Mutations in an antibody Fv designed against phosphoribosyl-AMP cyclohydrolase

The starting design was an antibody Fv modelled against a largely loop-built surface of bacterial phosphoribosyl-AMP cyclohydrolase. All structures and binding effects described here were predicted by computer, and none was measured. Residues are numbered sequentially along each chain, not by an antibody scheme.

Target: MSIAQEVRFGEDGLIPVVITDAETRRLLVLCYMNAEALEKTISEGRVHTYSRSRGRVVLKGVTSGHVQALEEIRVNCDGNSLEIRVVQEVAACHAGYYSCFYRHWNPSDGTWSVDDERVFDPDRVYA

Starting design: VH: QVQLVQSGAEVKKPGASVKVSCKAFGYTFTEGRTHWVRQAPGQGLEWVGWIFGDTGRTNYAQKFQGRVTMTRDTSISTAYMELSRLRSDDTAVYYCARRDFDPRPTWIWGQGTMVTVSS VL: DIQMTQSPSSVSASVGDRVTIACRASESIYKLLNWYQQRPGKAPQLLIYAADILESGVPSRFSGSGSGTDFTLTINSLQPEDFATYYCQQLFSRPFTFGGGTKLEIK

Predicted complex (target, then binder):
């Protein structure tokens, strides 16, 4: 039975997906898949997402060339969200960081801290 | 600073096995993969496979499937590559390499281990 | 397996010259390509990753370009320390194959 038949898509036909690094277990990005995107991710071994702005399935990283290789799919207890573990060579974040979660807010003093250095210049890649 | 230190040179006869070690320093060993790459004398680089430090899952180039075994011992931050049924064309320098993720992704290489297979 | 073809296999050049090395993949690897420098008797060292991103500490005279199947490494104004062998490697699909190498020799 296909995994797309075993998970619960929302009313909009989308399932939230947390992309994590198979090497470090770091959270990389939150994205959304419809059934087609999930099936393409499995069949091609590369992460595909549903682009709300384009209204279609896209290969994640196609513009930058920073595609992500599928390593493992995990499903939450309610079947309504996924963790997809990937091998990532460059970056998940259009801002040029390895992870989209490259900064944190400090509850002790209410300040922001940037955790990472950019791995590429987004103006050069997305201009 | 991350450093990879490999075991010393080995001389083996055809049909024997060799086990090369790669010890990581200044780094959380369970993050990332250890890759193994070899280079025959005067020749180019050839990817052998990898092992995940965390899970120990492996992936080998098909050419080496059935003759190579990669393992690791997380308690001493060491990866191993064992190559069996050695032939003269297995004579090469064997490198380990890892991704370092701090402050950004990069590649760190060991110094190499010369394995000579001769009768 | 993805075949990586490097050209030329060797090049003779003088200090101050501009050298371009090509690498072609047998199928699209997007930008998942590294360039390495290997000096005699030493392990390879990363120069460029993701086709065009310079590794920290690598001189700006090195640059990379390309995507898909065709990639180049350019060295502007060669220095004595640049005489080495250069390899490309694809990181798109296992096995992570290397090009055959380009030996850069002093003229």
């Amino acid at each position: 039975m296909s995994i797309a038949q075993e998970v619960r898509f929302g009313e909009d036909g989308l399932i939230p997906v947390v992309i994590t690094d198979a090497e470090t277990r770091r959270l990389l990005v939150l994205c959304y898949m419809n059934a087609e995107a999930l099936e393409k991710t499995i069949s091609e071994g590369r992460v595909h997402t549903y682009s709300r702005s384009r209204g279609r399935v896209v290969l994640k990283g196609v513009t930058s060339g920073h595609v992500q290789a599928l390593e493992e799919i995990r499903v939450n207890c309610d079947g309504n969200s996924l963790e997809i573990r990937v091998v990532q060579e460059v970056a998940a974040c259009h801002a040029g960081y390895y992870s989209c979660f490259y900064r944190h807010w400090n509850p002790s003093d209410g300040t922001w801290s940037v955790d990472d250095e950019r791995v590429f210049d987004p103006d050069r890649v997305y201009a | 600073q991350v450093q990879l230190v490999q075991s010393g040179a080995e001389v083996k006869k055809p049909g024997a096995s060799v086990k090369v070690s790669c010890k990581a320093f200044g780094y959380t060993f369970t993050e990332g993969r250890t890759h193994w790459v070899r280079q025959a004398p005067g020749q180019g680089l050839e990817w052998v496979g990898w092992i995940f430090g965390d899970t120990g899952r492996t992936n080998y180039a098909q050419k080496f499937q059935g003759r190579v075994t990669m393992t690791r011992d997380t308690s001493i931050s060491t990866a191993y590559m064992e190559l069996s049924r050695l032939r003269s064309d297995d004579t090469a320098v064997y490198y380990c390499a890892r991704r370092d993720f701090d402050p950004r992704p990069t590649w760190i290489w060991g110094q190499g281990t010369m394995v000579t297979v001769s009768s | 397996d993805i075949q990586m073809t490097q050209s030329p296999s060797s090049v003779s050049a003088s200090v101050g010259d501009r050298v371009t090395i090509a690498c072609r993949a047998s199928e699209s690897i997007y930008k998942l390509l590294n360039w390495y420098q290997q000096r005699p008797g030493k392990a390879p060292q990363l120069l460029i990753y993701a086709a065009d991103i310079l590794e920290s500490g690598v001189p700006s005279r090195f640059s990379g370009s390309g995507s898909g199947t065709d990639f180049t490494l350019t060295i502007n104004s060669l220095q004595p320390e640049d005489f080495a062998t250069y390899y490309c490697q694809q990181l798109f699909s296992r096995p992570f194959t290397f090009g055959g190498g380009t030996k850069l020799e002093i003229k």

The heavy chain gathered around two acidic target residues, Glu23 and Glu89, with heavy Arg33 and Arg99 forming salt bridges to both. Its CDR-H3 loop also lay against target Tyr98, Glu117 and Val119. The light chain covered a more hydrophobic stretch that included target Leu59, Gly65, Val67 and Val90. Each step was compared with the baseline, meaning the best design up to that point.

1. Light p.Phe92Val shrank a CDR-L3 residue whose ring rested on target Arg46 and Val67 and whose backbone hydrogen-bonded to that arginine. Predicted affinity for the target worsened sharply, and the mutation was dropped. The variant could not be placed reliably, but valine was probably too short to cover the surface beneath the ring.

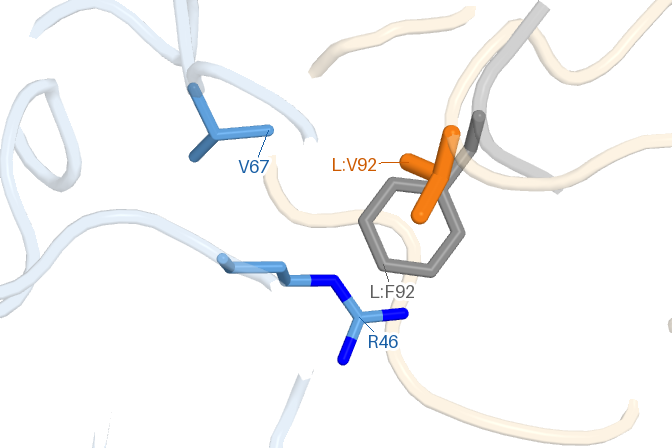
Light p.Phe92Val beside target Arg46 and Val67, with the old side chain gray, the new one orange and target residues blue. Throughout, dashed lines are the polar contacts of just the one model drawn; the discussion ignores those that don't recur across predictions.

2. Heavy p.Gly32Leu/p.Arg33Tyr changed two neighbours in CDR-H1. The glycine had shared a backbone hydrogen bond with target Glu23, and the arginine had paired with target Glu23 and Glu89. The variant was predicted to be far less able to bind and was set aside. No dependable pose emerged. Lost charge or crowding at the glycine site could have been responsible, and this step did not separate them.

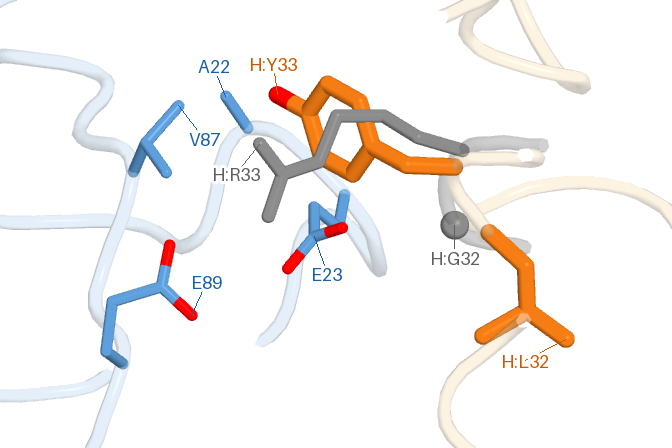
Heavy p.Gly32Leu/p.Arg33Tyr laid onto the baseline pose, with target Ala22, Glu23, Val87 and Glu89.

3. Heavy p.Phe52Ile replaced a CDR-H2 ring that lay against target Ala22 and Glu23. Relative to the baseline, the variant was expected to bind much worse, so phenylalanine stayed. The new contacts were uncertain. Since isoleucine is also hydrophobic, the ring's flat shape or reach may have been what mattered.

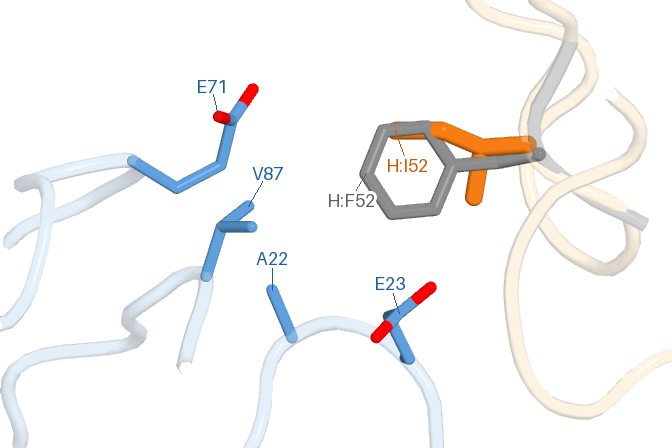
Heavy p.Phe52Ile overlaid on the baseline pose, with target Ala22, Glu23, Glu71 and Val87.

4. Light p.Ala50Leu enlarged a CDR-L2 residue in contact with target Val90. It made the Fv a far poorer predicted binder than the baseline and was not kept. With no trustworthy structure to inspect, a plausible reading was that a methyl group fitted here and leucine lacked room.

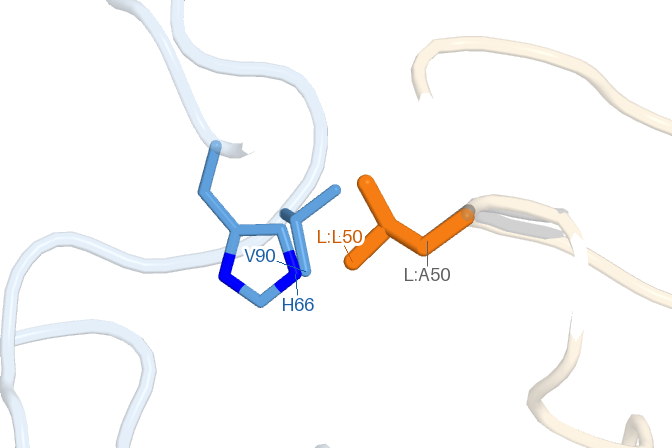
Light p.Ala50Leu placed on the baseline pose, with target His66 and Val90.

5. Light p.Lys31Leu/p.Leu91Ile altered a CDR-L1 lysine that touched target Gly65 and a CDR-L3 leucine that touched target Glu89. In computed binding, the pair was a large regression from the baseline, and both were discarded. The binding geometry was unresolved. Removing a charge or moving a side-chain branch nearer the backbone might have disturbed the fit, but neither mutation was tested alone.

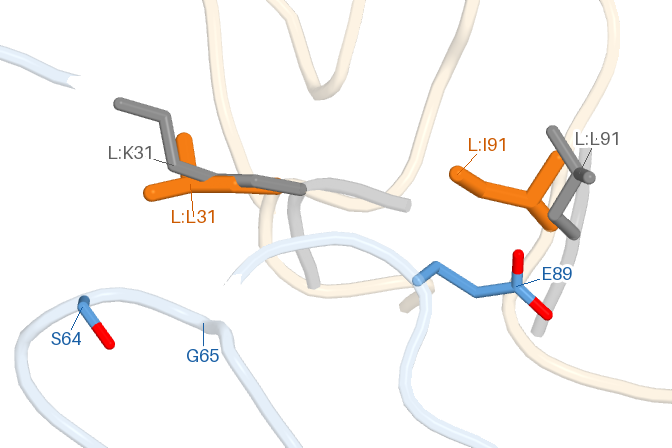
Light p.Lys31Leu/p.Leu91Ile with target Ser64, Gly65 and Glu89.

6. Light p.Leu32Trp changed a CDR-L1 residue nestled against target Val67 and Glu89. With tryptophan, the modelled complex seemed much more loosely bound, and the baseline stood. No reliable placement was found; the double ring was probably too bulky for the space.

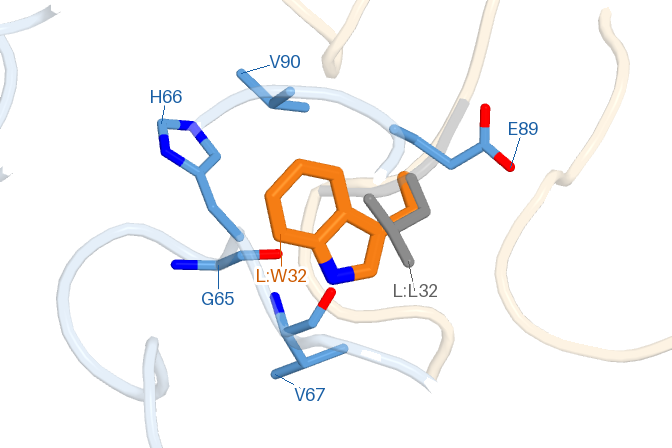
Light p.Leu32Trp laid onto the baseline pose, with target Gly65, His66, Val67, Glu89 and Val90.

7. Heavy p.Pro105Ala replaced a CDR-H3 proline seated on target Tyr98 and Val119. Predicted affinity fell steeply, so proline was retained. The variant's pose was uncertain. Proline both supplies a nonpolar surface and restricts the backbone, and alanine may have given up both benefits.

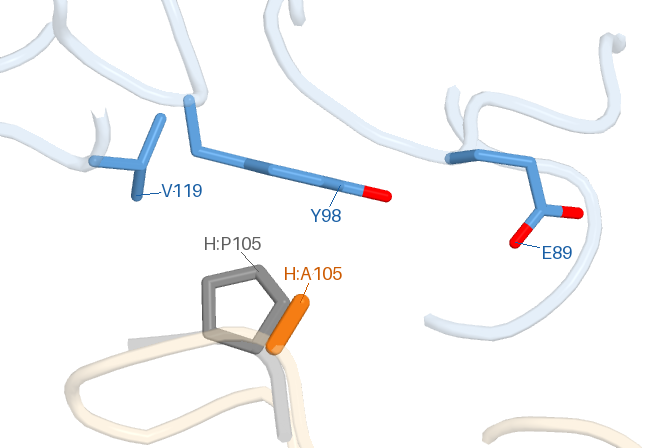
Heavy p.Pro105Ala with target Glu89, Tyr98 and Val119.

8. Heavy p.Asp54Glu/p.Phe101Tyr lengthened a CDR-H2 acid paired with target Arg25 and added a hydroxyl to a CDR-H3 ring lying on target Glu23, Thr24 and Tyr98. The pair was predicted to leave the Fv far less able to bind and went no further. No convincing pose resulted. A misaligned salt bridge or a poorly accommodated hydroxyl could have explained the loss, though the two could not be told apart.

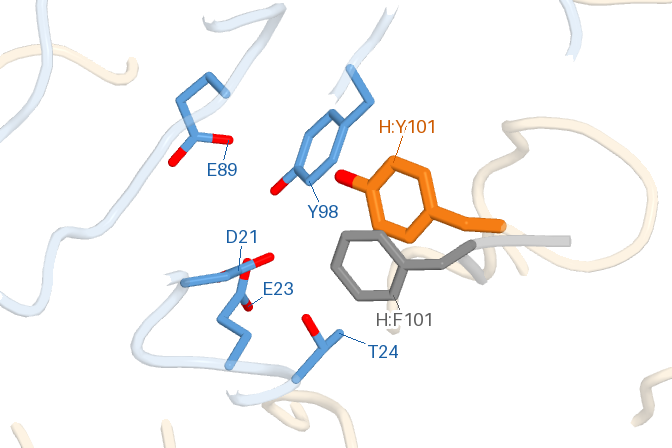
Heavy p.Phe101Tyr overlaid on the baseline pose, with target Asp21, Glu23, Thr24, Glu89 and Tyr98.

9. Heavy p.Arg33Glu reversed the charge of the residue bridging target Glu23 and Glu89. Relative to the baseline, it was expected to bind far worse and was rejected. Its contacts could not be assigned, but repulsion between acids was a likely cause. Together with step 2, this suggested that the site preferred a positive side chain.

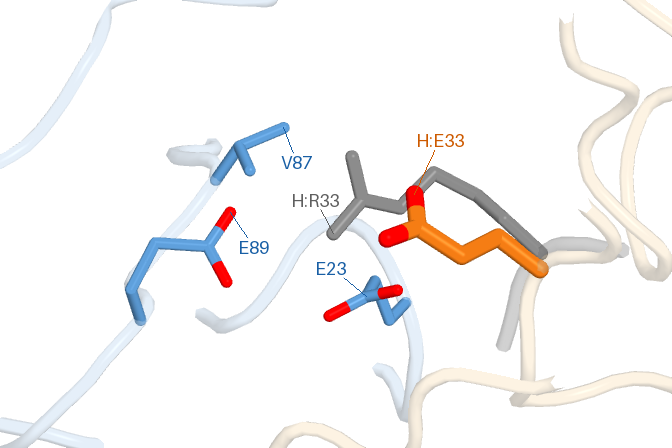
Heavy p.Arg33Glu placed on the baseline pose, with target Glu23, Val87 and Glu89.

10. Heavy p.Asp102Arg reversed the charge of a CDR-H3 residue that had no consistent contact with the target. It made the Fv a far better predicted binder and entered the baseline. The arginine formed a salt bridge with target Asp116, while heavy Pro103 gained a backbone hydrogen bond with target Glu117. Facing this acidic loop with a positive charge apparently outweighed both the nearness of target Arg26 and the loss of a hydrogen bond from light Tyr49 to the backbone of target Val119.

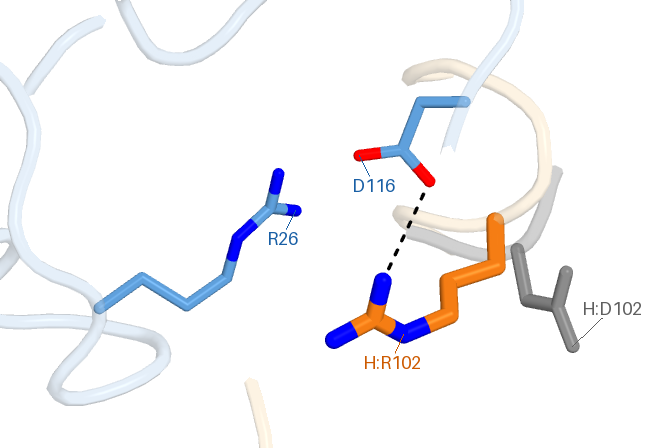
Heavy p.Asp102Arg with target Arg26 and Asp116.

11. Light p.Arg94Tyr replaced a CDR-L3 residue that also lacked a steady target partner. Computed binding improved on the baseline, and the mutation was carried forward. The tyrosine only grazed target Glu71 and Val87. Meanwhile, heavy Arg33 traded its salt bridges with target Glu23 and Glu89 for one with target Glu71, and heavy Phe52 lost contact with target Ala22. The benefit may have been indirect, as these contacts did not clearly explain it.

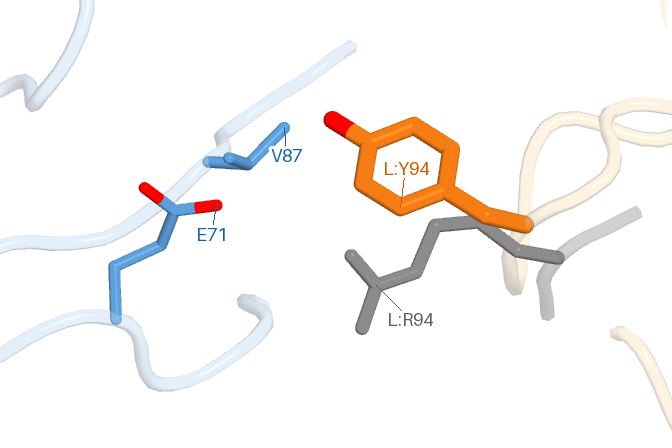
Light p.Arg94Tyr with target Glu71 and Val87.

12. Heavy p.Arg99Lys/light p.Phe96Tyr changed both CDR3 loops. The arginine had bridged target Glu23 and Glu89 and hydrogen-bonded to the backbone of target Gln88 and Glu89; the phenylalanine had merely brushed target Glu89. With both mutations, the modelled complex seemed more tightly bound, and it became the baseline. Lysine kept both salt bridges and the bond to target Gln88, and tyrosine added a hydrogen bond to target Glu89. The backbone bond to that glutamate disappeared, as did the contact between light Ile53 and target Val119. The pair may have suited the glutamate better, but neither mutation could be credited alone.

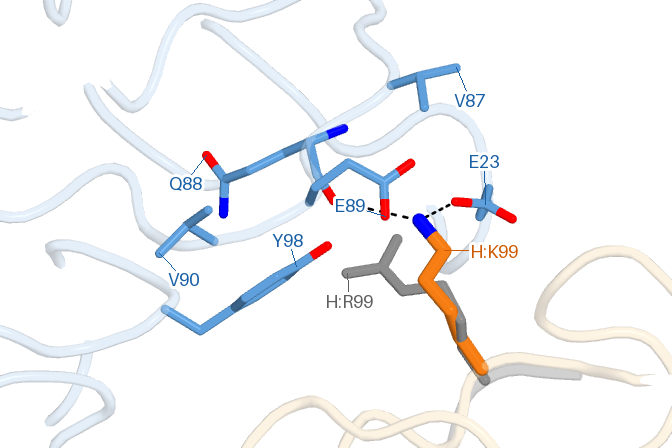
Heavy p.Arg99Lys with target Glu23, Val87, Gln88, Glu89, Val90 and Tyr98.

13. Light p.Phe92Tyr added a hydroxyl to the ring resting on target Arg46 and Val67. Predicted affinity was roughly maintained, and the baseline kept phenylalanine. Tyrosine preserved the same packing and backbone hydrogen bond. Set beside valine in step 1, this implied that the aromatic ring was the useful feature.

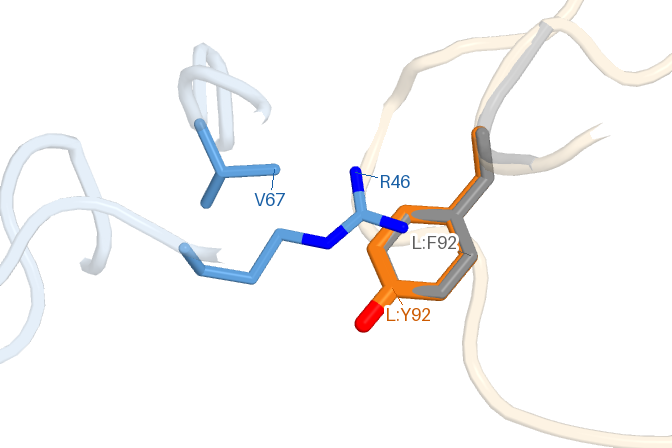
Light p.Phe92Tyr with target Arg46 and Val67.

14. Light p.Tyr49Val shortened a framework residue that leaned on target Val119. The variant was predicted to be about as able to bind as the baseline and was not adopted. Valine made no lasting target contact, but heavy Arg104 settled against target Val119, perhaps compensating.

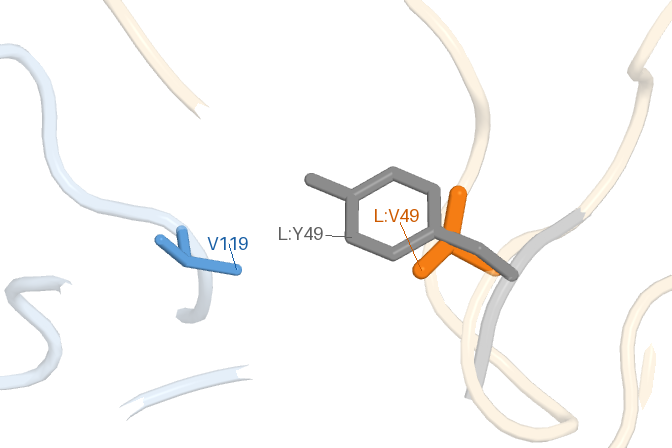
Light p.Tyr49Val with target Val119.

15. Light p.Ile53Gln put a polar side chain at a CDR-L2 position touching target Phe120. Relative to the baseline, it was expected to bind about the same, so isoleucine remained. Glutamine kept that contact. Among other shifts, heavy Arg104 gained a salt bridge with target Glu117 and exchanged its hydrogen bond to target Val119 for packing, while heavy Pro105 lost contact with that valine. The gains and losses may have cancelled.

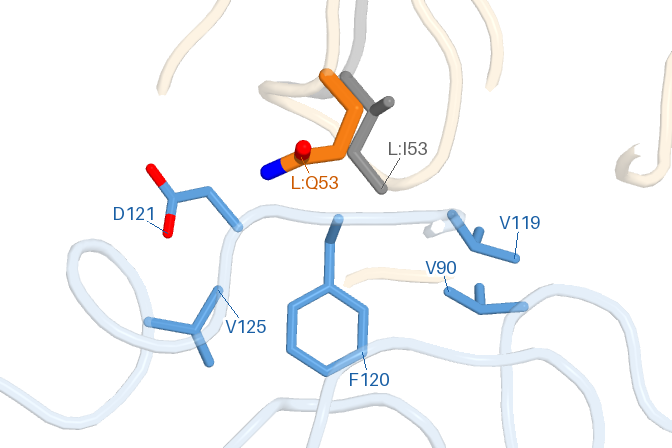
Light p.Ile53Gln with target Val90, Val119, Phe120, Asp121 and Val125.

The best design was the baseline from step 12, carrying heavy p.Arg99Lys/p.Asp102Arg and light p.Arg94Tyr/p.Phe96Tyr. It was predicted to bind far better than the starting design, with a confidently modelled interface.

Final design: VH: QVQLVQSGAEVKKPGASVKVSCKAFGYTFTEGRTHWVRQAPGQGLEWVGWIFGDTGRTNYAQKFQGRVTMTRDTSISTAYMELSRLRSDDTAVYYCARKDFRPRPTWIWGQGTMVTVSS VL: DIQMTQSPSSVSASVGDRVTIACRASESIYKLLNWYQQRPGKAPQLLIYAADILESGVPSRFSGSGSGTDFTLTINSLQPEDFATYYCQQLFSYPYTFGGGTKLEIK

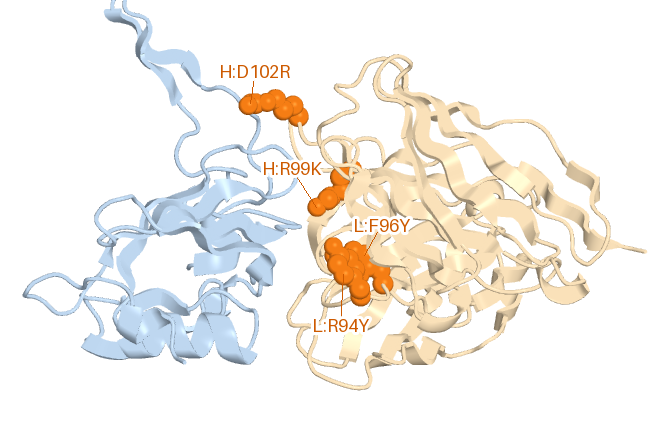
The whole final complex, with the target pale blue, the binder pale orange and side chains that differ from the start as orange spheres.

For this target, the predictions favored positive side chains facing its acids: heavy Lys99 at target Glu23 and Glu89, heavy Arg33 and Arg57 at target Glu71, and heavy Arg102 at target Asp116. They also favored tyrosine over arginine at light 94, and a hydrogen-bonding tyrosine at light 96 in combination with heavy Lys99. Around these, the preferred packing came from aromatic rings at heavy 52 and light 92, proline at heavy 105, leucine at light 32 and a small residue at light 50. Light 49 and 53 each tolerated the one substitution tried. The predictions disfavored an acid at heavy 33 or 102, extra bulk at light 32 or 50, and branched aliphatic replacements for the two rings. Heavy Gly32, Asp54 and Phe101 and light Lys31 and Leu91 were changed only in pairs that fared badly, so keeping them was the cautious reading.